Mutating a nanobody against a thioesterase domain

The target is a thioesterase domain-containing protein from the Terrabacteria group: MYLKRFKDKEIICDYTIFLSKKYSEEYSKSCGYSKRSIDCIHSTELVTLSLKEYLCLEPIPNGSIHVSQEIEIFMPILYETRLLCKVYLDSSKNIRDKRMVMIKTNYFDSNDKLVASSKGTLLVPAS

The starting nanobody, numbered sequentially along its chain, is: EVQLVESGGGVVQPGGSLRLSCVASRITYGIFTMAWYRQTPGNQRDWLATIYSRGETEYADSVKGRFTVSRDNAKNTVYLQMNSLRPEDTALYYCRDKVRDYWGQGTLVTVSS

The predicted pose of the binder on its target:
């Protein structure tokens, strides 16, 4: 049962991501972006890095559907920085033979400032 | 409802060593990213060291090379090994769960001249 051991609003895990400018340049080329060198991370890049770390800890079940992904950036996030990602189960709801799960990630800089927040909505098999 | 209990503080001469412990209880899924701070009367708490969930560490410049943070996940415990202690290291030492935002009660370290 995917995340069934957690209650709503409970912390699932935490990890760090490092915002390498070298990785960002490779990411931009892979995605076909027309890129200019900038000092700040693109929002989709942030979610991609965070999701990669999350999936190593909590793999998503086969047959799941990623319904939506939201992100809010509260301040510019510079390259060559480390962010602490705090991931929690925002909510879950049983819907017939499936379960809707909303996973929220809060991103903190080295000064404990919340610099971004993202939310992913998944529809997973109940069984 | 995490409870953090620091121990290992005491009186030590300059140049001496102490090892502080912070035991977490009333937790599910073990300890997360943890940090050590210290405070003198009338001042803000100063960050000293962080140990991340996967074992990476960071230190404040004032203690780098003298203090070492470590963790024992099986015991839900983090440690602060303090070497080459100086009178200015005299303070109340706190551990903090940076993810759940809980603080311990602190353990007093006195470096007597």
């Amino acid at each position: 049962m995917y995340l069934k051991r957690f209650k709503d609003k409970e912390i699932i895990c935490d990890y760090t991501i490092f915002l390498s400018k070298k990785y960002s340049e490779e990411y931009s080329k892979s995605c076909g972006y027309s890129k200019r060198s900038i000092d700040c991370i693109h929002s989709t890049e942030l979610v991609t890095l965070s999701l990669k770390e999350y999936l190593c800890l909590e793999p998503i079940p086969n047959g799941s559907i990623h319904v939506s992904q939201e992100i809010e950036i509260f301040m510019p996030i510079l390259y060559e920085t480390r962010l602490l990602c705090k991931v929690y189960l925002d909510s879950s709801k049983n819907i017939r033979d499936k379960r809707m799960v909303m996973i929220k990630t809060n991103y903190f800089d080295s000064n404990d400032k919340l610099v971004a927040s993202s939310k992913g909505t998944l529809l997973v098999p109940a069984s | 409802e995490v409870q953090l209990v620091e121990s290992g503080g005491g009186v030590v001469q300059p140049g001496g060593s102490l090892r502080l412990s912070c035991v977490a209880s009333r937790i599910t899924y073990g300890i997360f990213t943890m940090a050590w701070y210290r405070q003198t009367p009338g001042n803000q708490r100063d960050w000293l060291a962080t140990i991340y969930s996967r074992g990476e560490t960071e230190y404040a410049d004032s203690v780098k090379g003298r203090f070492t943070v470590s963790r024992d996940n099986a015991k839900n415990t983090v440690y602060l090994q303090m070497n080459s202690l100086r009178p200015e290291d005299t303070a109340l030492y706190y551990c903090r769960d940076k993810v759940r935002d809980y603080w311990g009660q602190g353990t007093l370290v006195t470096v007597s001249s």

All structures and changes in binding described here are computer predictions, not measurements.

The first variant is F32→Y/D101→Y, and predicted affinity falls sharply. F32 in CDR1 packs against target I11, C13 and D14, while D101 in CDR3 has no steady partner. An added hydroxyl may fit poorly at position 32, but the model cannot place this variant reliably, so neither mutation can be singled out.

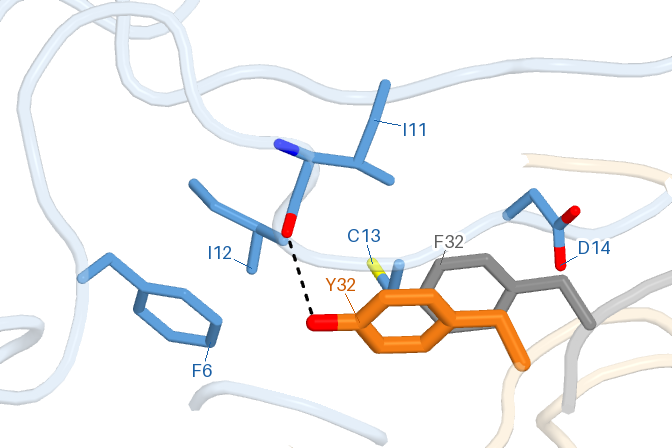
F32→Y near target I11, C13 and D14, with the old side chain gray, the new one orange and target residues blue. The close-ups each come from a single predicted structure, whose polar contacts are dashed; the discussion ignores those that don't recur across predictions.

Y29→E/K98→N is computed to be strongly unfavorable. Y29 in CDR1 lies against target R5 and F6 and hydrogen-bonds to the R5 backbone. K98 in CDR3 forms a salt bridge with target D112, which neutral asparagine cannot do. No dependable binding pose emerges.

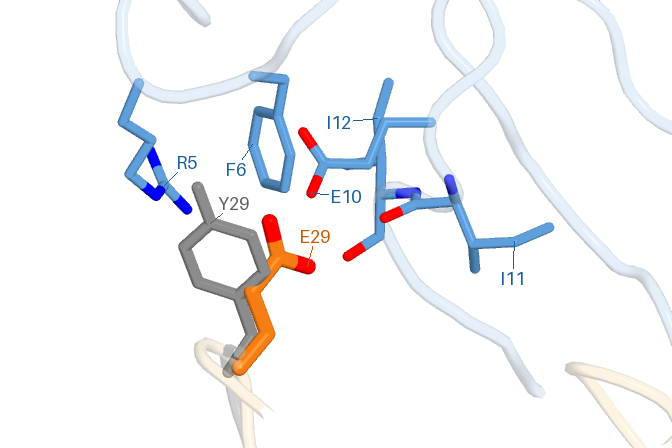
Y29→E overlaid on the earlier pose, near target R5 and F6.

With T33→S/R54→Q, predicted affinity falls steeply. T33 in CDR1 hydrogen-bonds to target D14 and touches L84, and R54 in CDR2 pairs with target E53. Serine keeps a hydroxyl but lacks the methyl, and glutamine lacks the charge. The complex is too uncertain to show which loss matters.

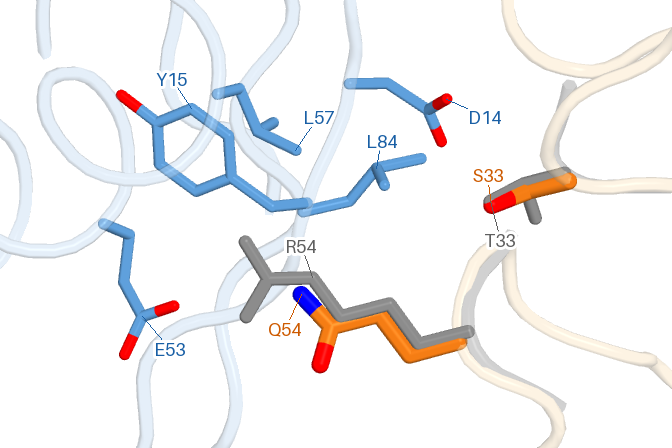
T33→S/R54→Q overlaid on the earlier pose, near target D14, E53 and L84.

Y52→F/R54→N also brings a large fall in predicted affinity. Y52 in CDR2 rests on target T16, R82 and L84. The variant keeps that ring but gives up its hydroxyl and the charge facing target E53, and its position on the target is unresolved.

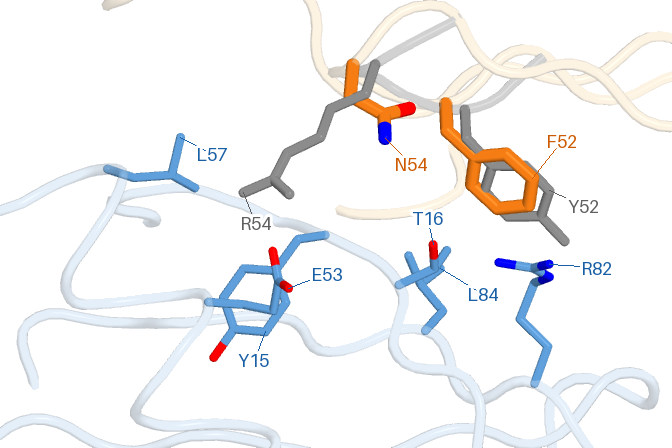
Y52→F/R54→N with target T16, E53, R82 and L84.

T33→V/K98→Q is computed to be highly unfavorable. Valine has threonine's shape but no hydroxyl to offer target D14, and glutamine cannot form a salt bridge with target D112. Either loss could explain why no reliable pose is found.

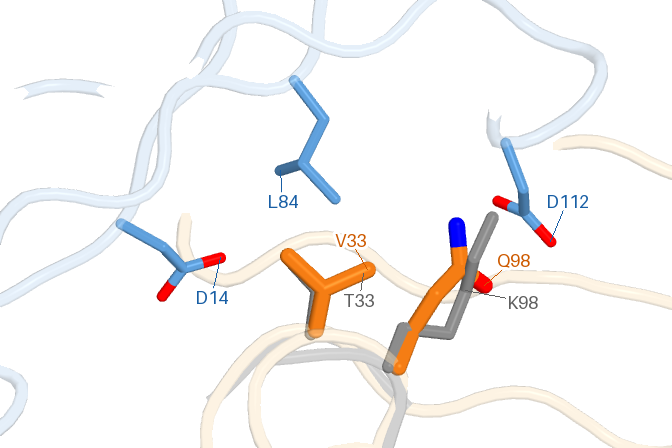
T33→V/K98→Q overlaid on the earlier pose, near target D14, L84 and D112.

For Y52→F/V99→A, predicted affinity rises, and this variant replaces the starting design as the current lead. F52 keeps the packing on target T16, R82 and L84, so the hydroxyl appears dispensable. In CDR3, V99 pressed against target I11, D14 and K86, whereas alanine only grazes them and Y88. Binder E58 also gains packing on target R82. A smaller residue at 99 may let the loops settle better, though the two mutations cannot be separated.

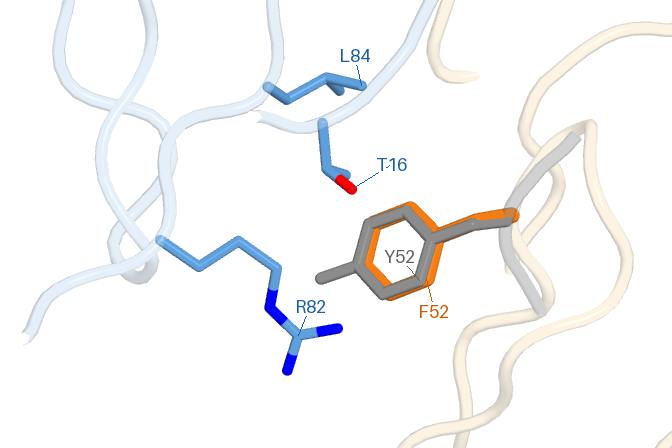
Y52→F with target T16, R82 and L84.

Y29→L/R100→K is computed to be much less favorable than the current lead. Leucine has no polar group to bond to the target R5 backbone. R100 in CDR3 only brushes target I11 and lysine preserves its charge, so position 29 is the likelier cause, although there is no trustworthy pose to check.

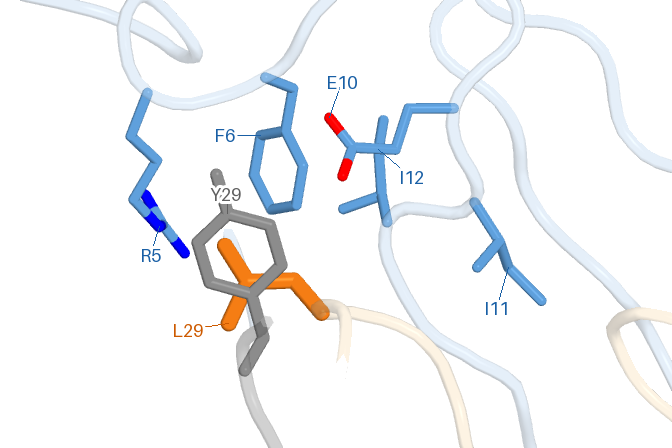
Y29→L overlaid on the earlier pose, near target R5 and F6.

Predicted affinity falls far with Y29→R/A99→Y. Arginine would bring positive charge near target R5, and tyrosine would put a large ring into the space beside target I11, D14 and K86. Repulsion and crowding are both plausible, but the model settles on no convincing complex.

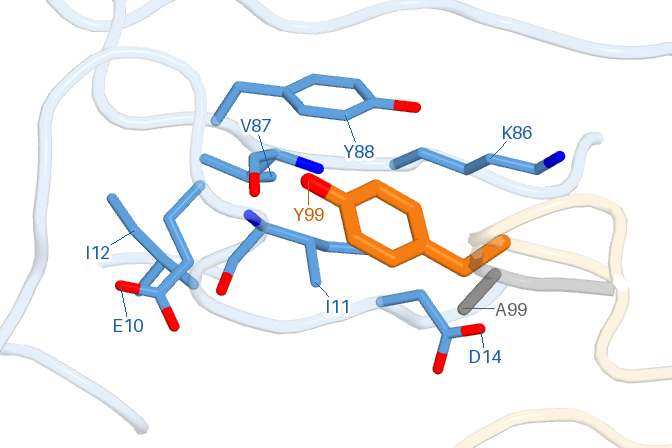
A99→Y overlaid on the earlier pose, near target I11, D14, K86 and Y88.

The single mutation T28→R is computed to be favorable and joins the current lead. Threonine at this CDR1 position hardly reaches target E10. Arginine packs against it, forms a salt bridge with it and hydrogen-bonds to the target R5 backbone. These gains apparently outweigh the nearby positive charge of target K7 and the loss of binder E58's packing on target R82.

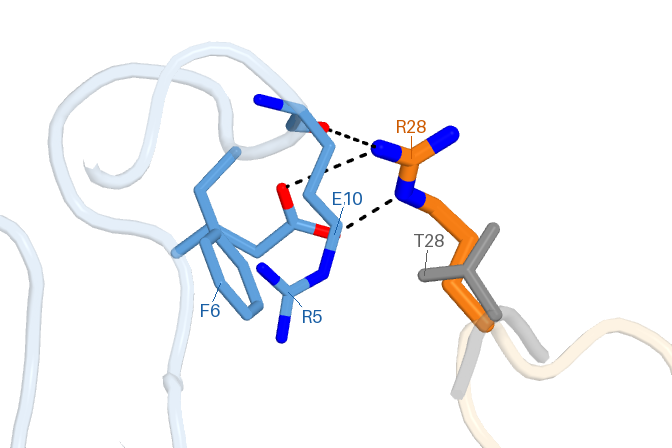
T28→R with target R5, F6 and E10.

With S53→Y, predicted affinity falls sharply. The CDR2 serine hydrogen-bonds to target D14, while tyrosine lies against target L57 instead. Binder K98 also picks up contact with target L84. The new packing seems a poor trade for a short hydrogen bond to a carboxylate.

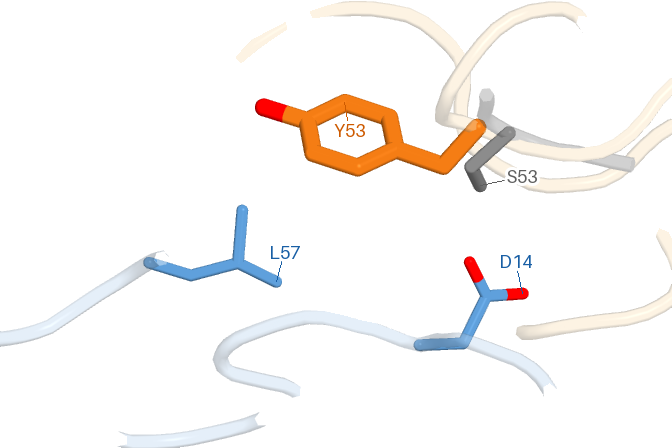
S53→Y with target D14 and L57.

E56→L leaves predicted affinity essentially unchanged, and the current lead stays. The CDR2 glutamate only skims target T16, and leucine packs on target R82. That extra contact brings no evident benefit.

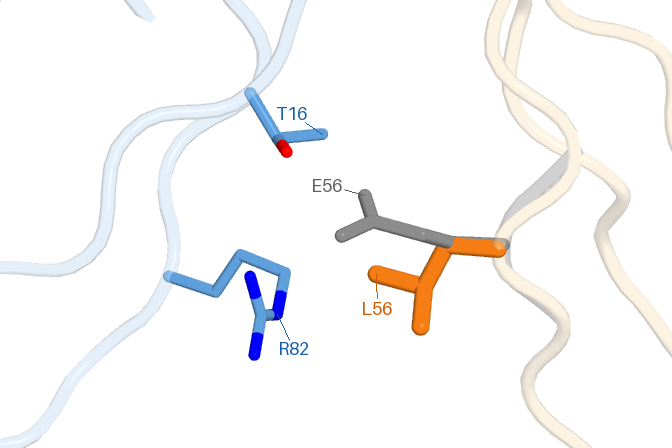
E56→L with target T16 and R82.

Y29→W/R96→P is computed to be very unfavorable. The nanobody adopts a different pose, with W29 against target F18 instead of R5 and F6. In CDR3, proline loses the salt bridge from R96 to target D112 and finds no stable partner. Losing contacts at two separate sites may be what dislodges the nanobody.

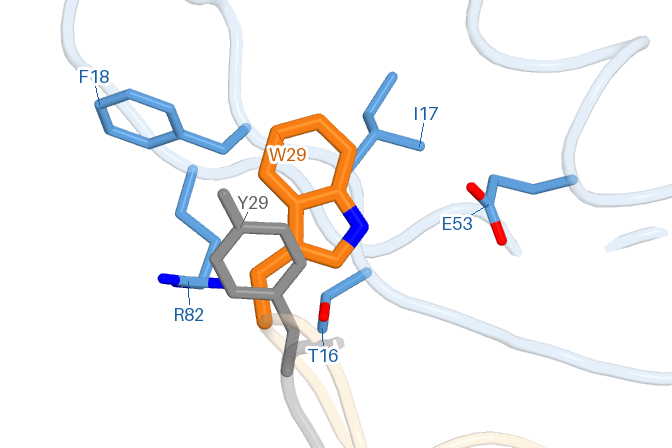
Y29→W near target T16, I17 and F18, with the old binder overlaid on the new pose.

E58→Y produces a large fall in predicted affinity. The CDR2 glutamate forms a salt bridge with target R82, and tyrosine replaces it with a hydrogen bond and packing on the same residue. The arginine therefore seems to prefer an opposite charge to a neutral ring, even one that makes contact.

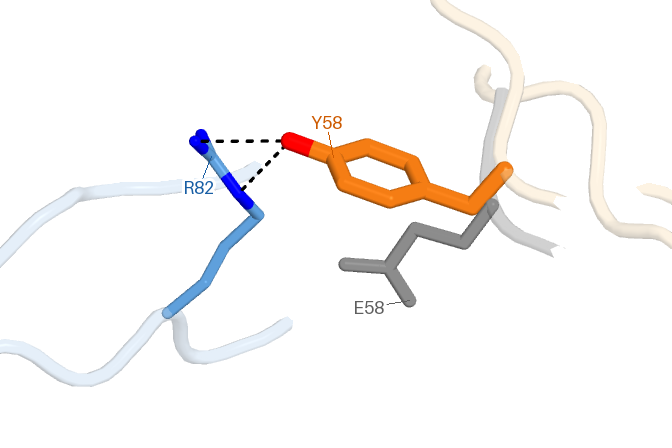
E58→Y with target R82.

Predicted affinity also falls heavily for E58→A/A99→I. Alanine loses the salt bridge to target R82, while isoleucine packs on target I11, D14, L84 and K86. The lost charge could be enough, as the previous variant suggests, so the effect of added bulk at 99 remains uncertain.

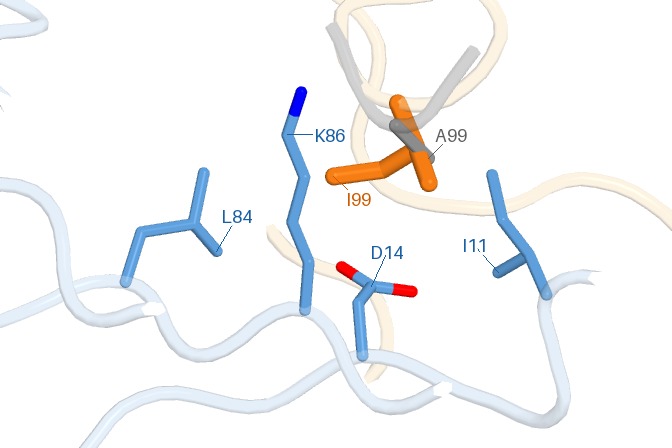
A99→I with target I11, D14, L84 and K86.

S53→H/R96→T is computed to be strongly unfavorable. It removes the serine that bonds to target D14 and the arginine that pairs with target D112, and yields no reliable pose. Like tyrosine, histidine may be too large for position 53.

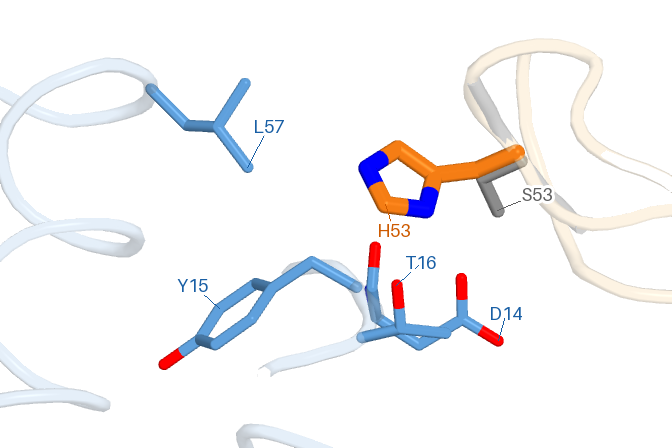
S53→H overlaid on the earlier pose, near target D14 and L57.

R54→S makes little difference to predicted affinity and is not carried forward. The salt bridge to target E53 disappears with nothing in its place, so it appears to contribute little. This casts suspicion on T33→S in the earlier T33→S/R54→Q variant. It leaves the fall with Y52→F/R54→N unexplained, since the current lead carries F52.

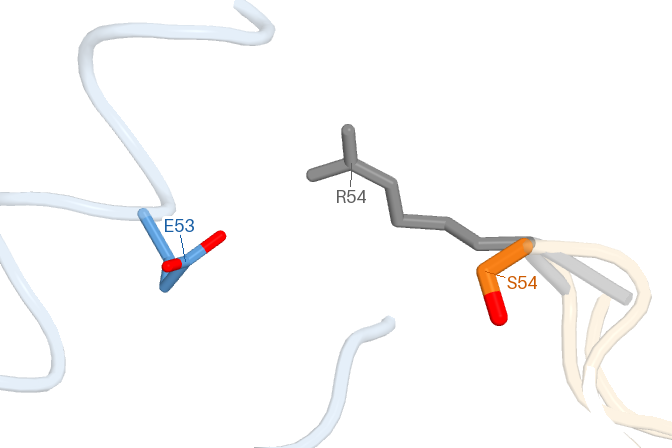
R54→S with target E53.

With Y29→Q/F32→L, predicted affinity rises, and both mutations enter the current lead. Glutamine keeps tyrosine's hydrogen bond to the target R5 backbone and its packing on R5 and F6. Leucine holds on to target I11 and C13 but gives up phenylalanine's contacts with I12 and D14. Elsewhere, binder R28 gains packing on target K7, and binder T33 loses it on target L84. Slimmer side chains may seat CDR1 better, but neither mutation can be credited alone.

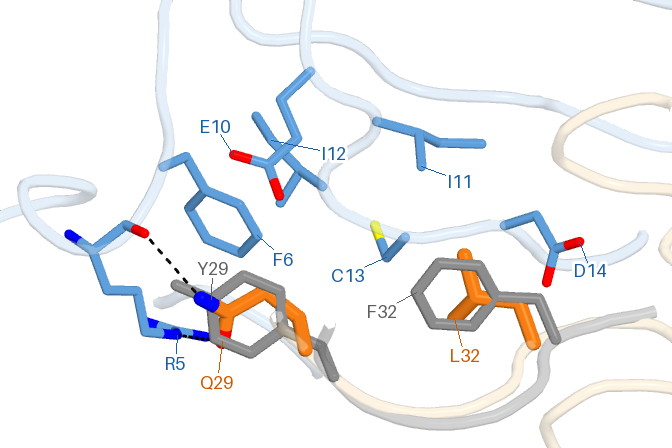
Y29→Q/F32→L with target R5, F6, I11 and C13.

R28→I/L32→I is computed to be far less favorable. Isoleucine at 28 can supply neither the salt bridge to target E10 nor the side-chain hydrogen bond to the target R5 backbone. At 32, it branches closer to the backbone than leucine and may fit target I11 and C13 less well. The pose is too uncertain to tell.

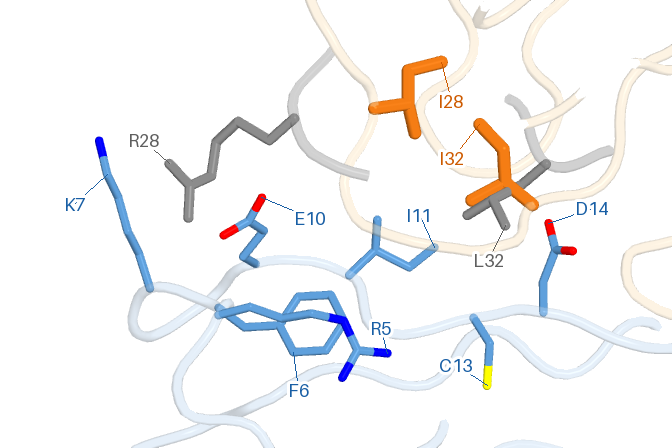
R28→I/L32→I with target R5, E10, I11 and C13.

For R28→L/R54→P, predicted affinity falls steeply. Neither new residue keeps steady contact with the target. Binder Q29 gains a hydrogen bond to target E10 but loses packing on R5, binder A99 gains packing on target D14, and binder F52 leaves target L84. Since R54 could be replaced by serine, losing R28 is the likelier cause, though proline may also distort CDR2.

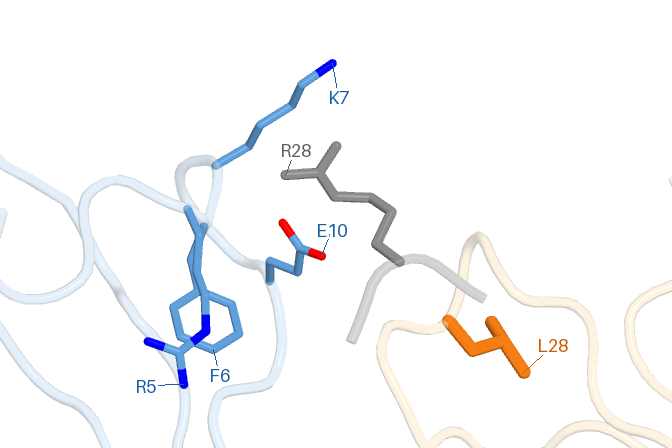
R28→L with target R5, K7 and E10.

The best design overall carries T28→R/Y29→Q/F32→L/Y52→F/V99→A. Its predicted affinity is far higher than that of the starting nanobody, and its interface is modelled with confidence.

Its sequence is: EVQLVESGGGVVQPGGSLRLSCVASRIRQGILTMAWYRQTPGNQRDWLATIFSRGETEYADSVKGRFTVSRDNAKNTVYLQMNSLRPEDTALYYCRDKARDYWGQGTLVTVSS

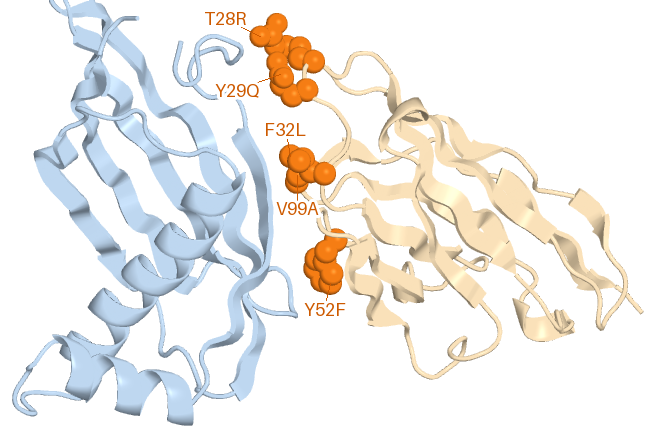
The whole final complex, with the target pale blue, the binder pale orange and the mutated side chains as orange spheres.

Against this target, the predictions favor a CDR1 with arginine at 28 to reach target E10 and the R5 backbone, a neutral hydrogen-bonding residue such as glutamine at 29, and leucine at 32 against target I11 and C13. Target D14 is best served by the small hydroxyl side chains of binder T33 and S53, and target T16 and L84 by an aromatic ring at 52.

They also favor keeping acidic residues near target R82. Binder E58 is sensitive to replacement, although in the final model it is the more tolerant E56 that forms the salt bridge. In CDR3, R96 and K98 pair with target D112, D101 now pairs with target K86, and R100 packs on target I11. Alanine suits position 99. These CDR3 preferences are less certain, because each position was changed only alongside another mutation.

The changes to avoid are rings at 53, loss of the negative charge at 58 and, on the evidence of paired mutations, aliphatic residues at 28, charges at 29 and neutral residues at 96 or 98. Position 54 can give up its salt bridge for serine at little predicted cost. Across these variants, keeping the polar contacts to target E10, D14, R82 and D112 appears to matter more than adding bulk.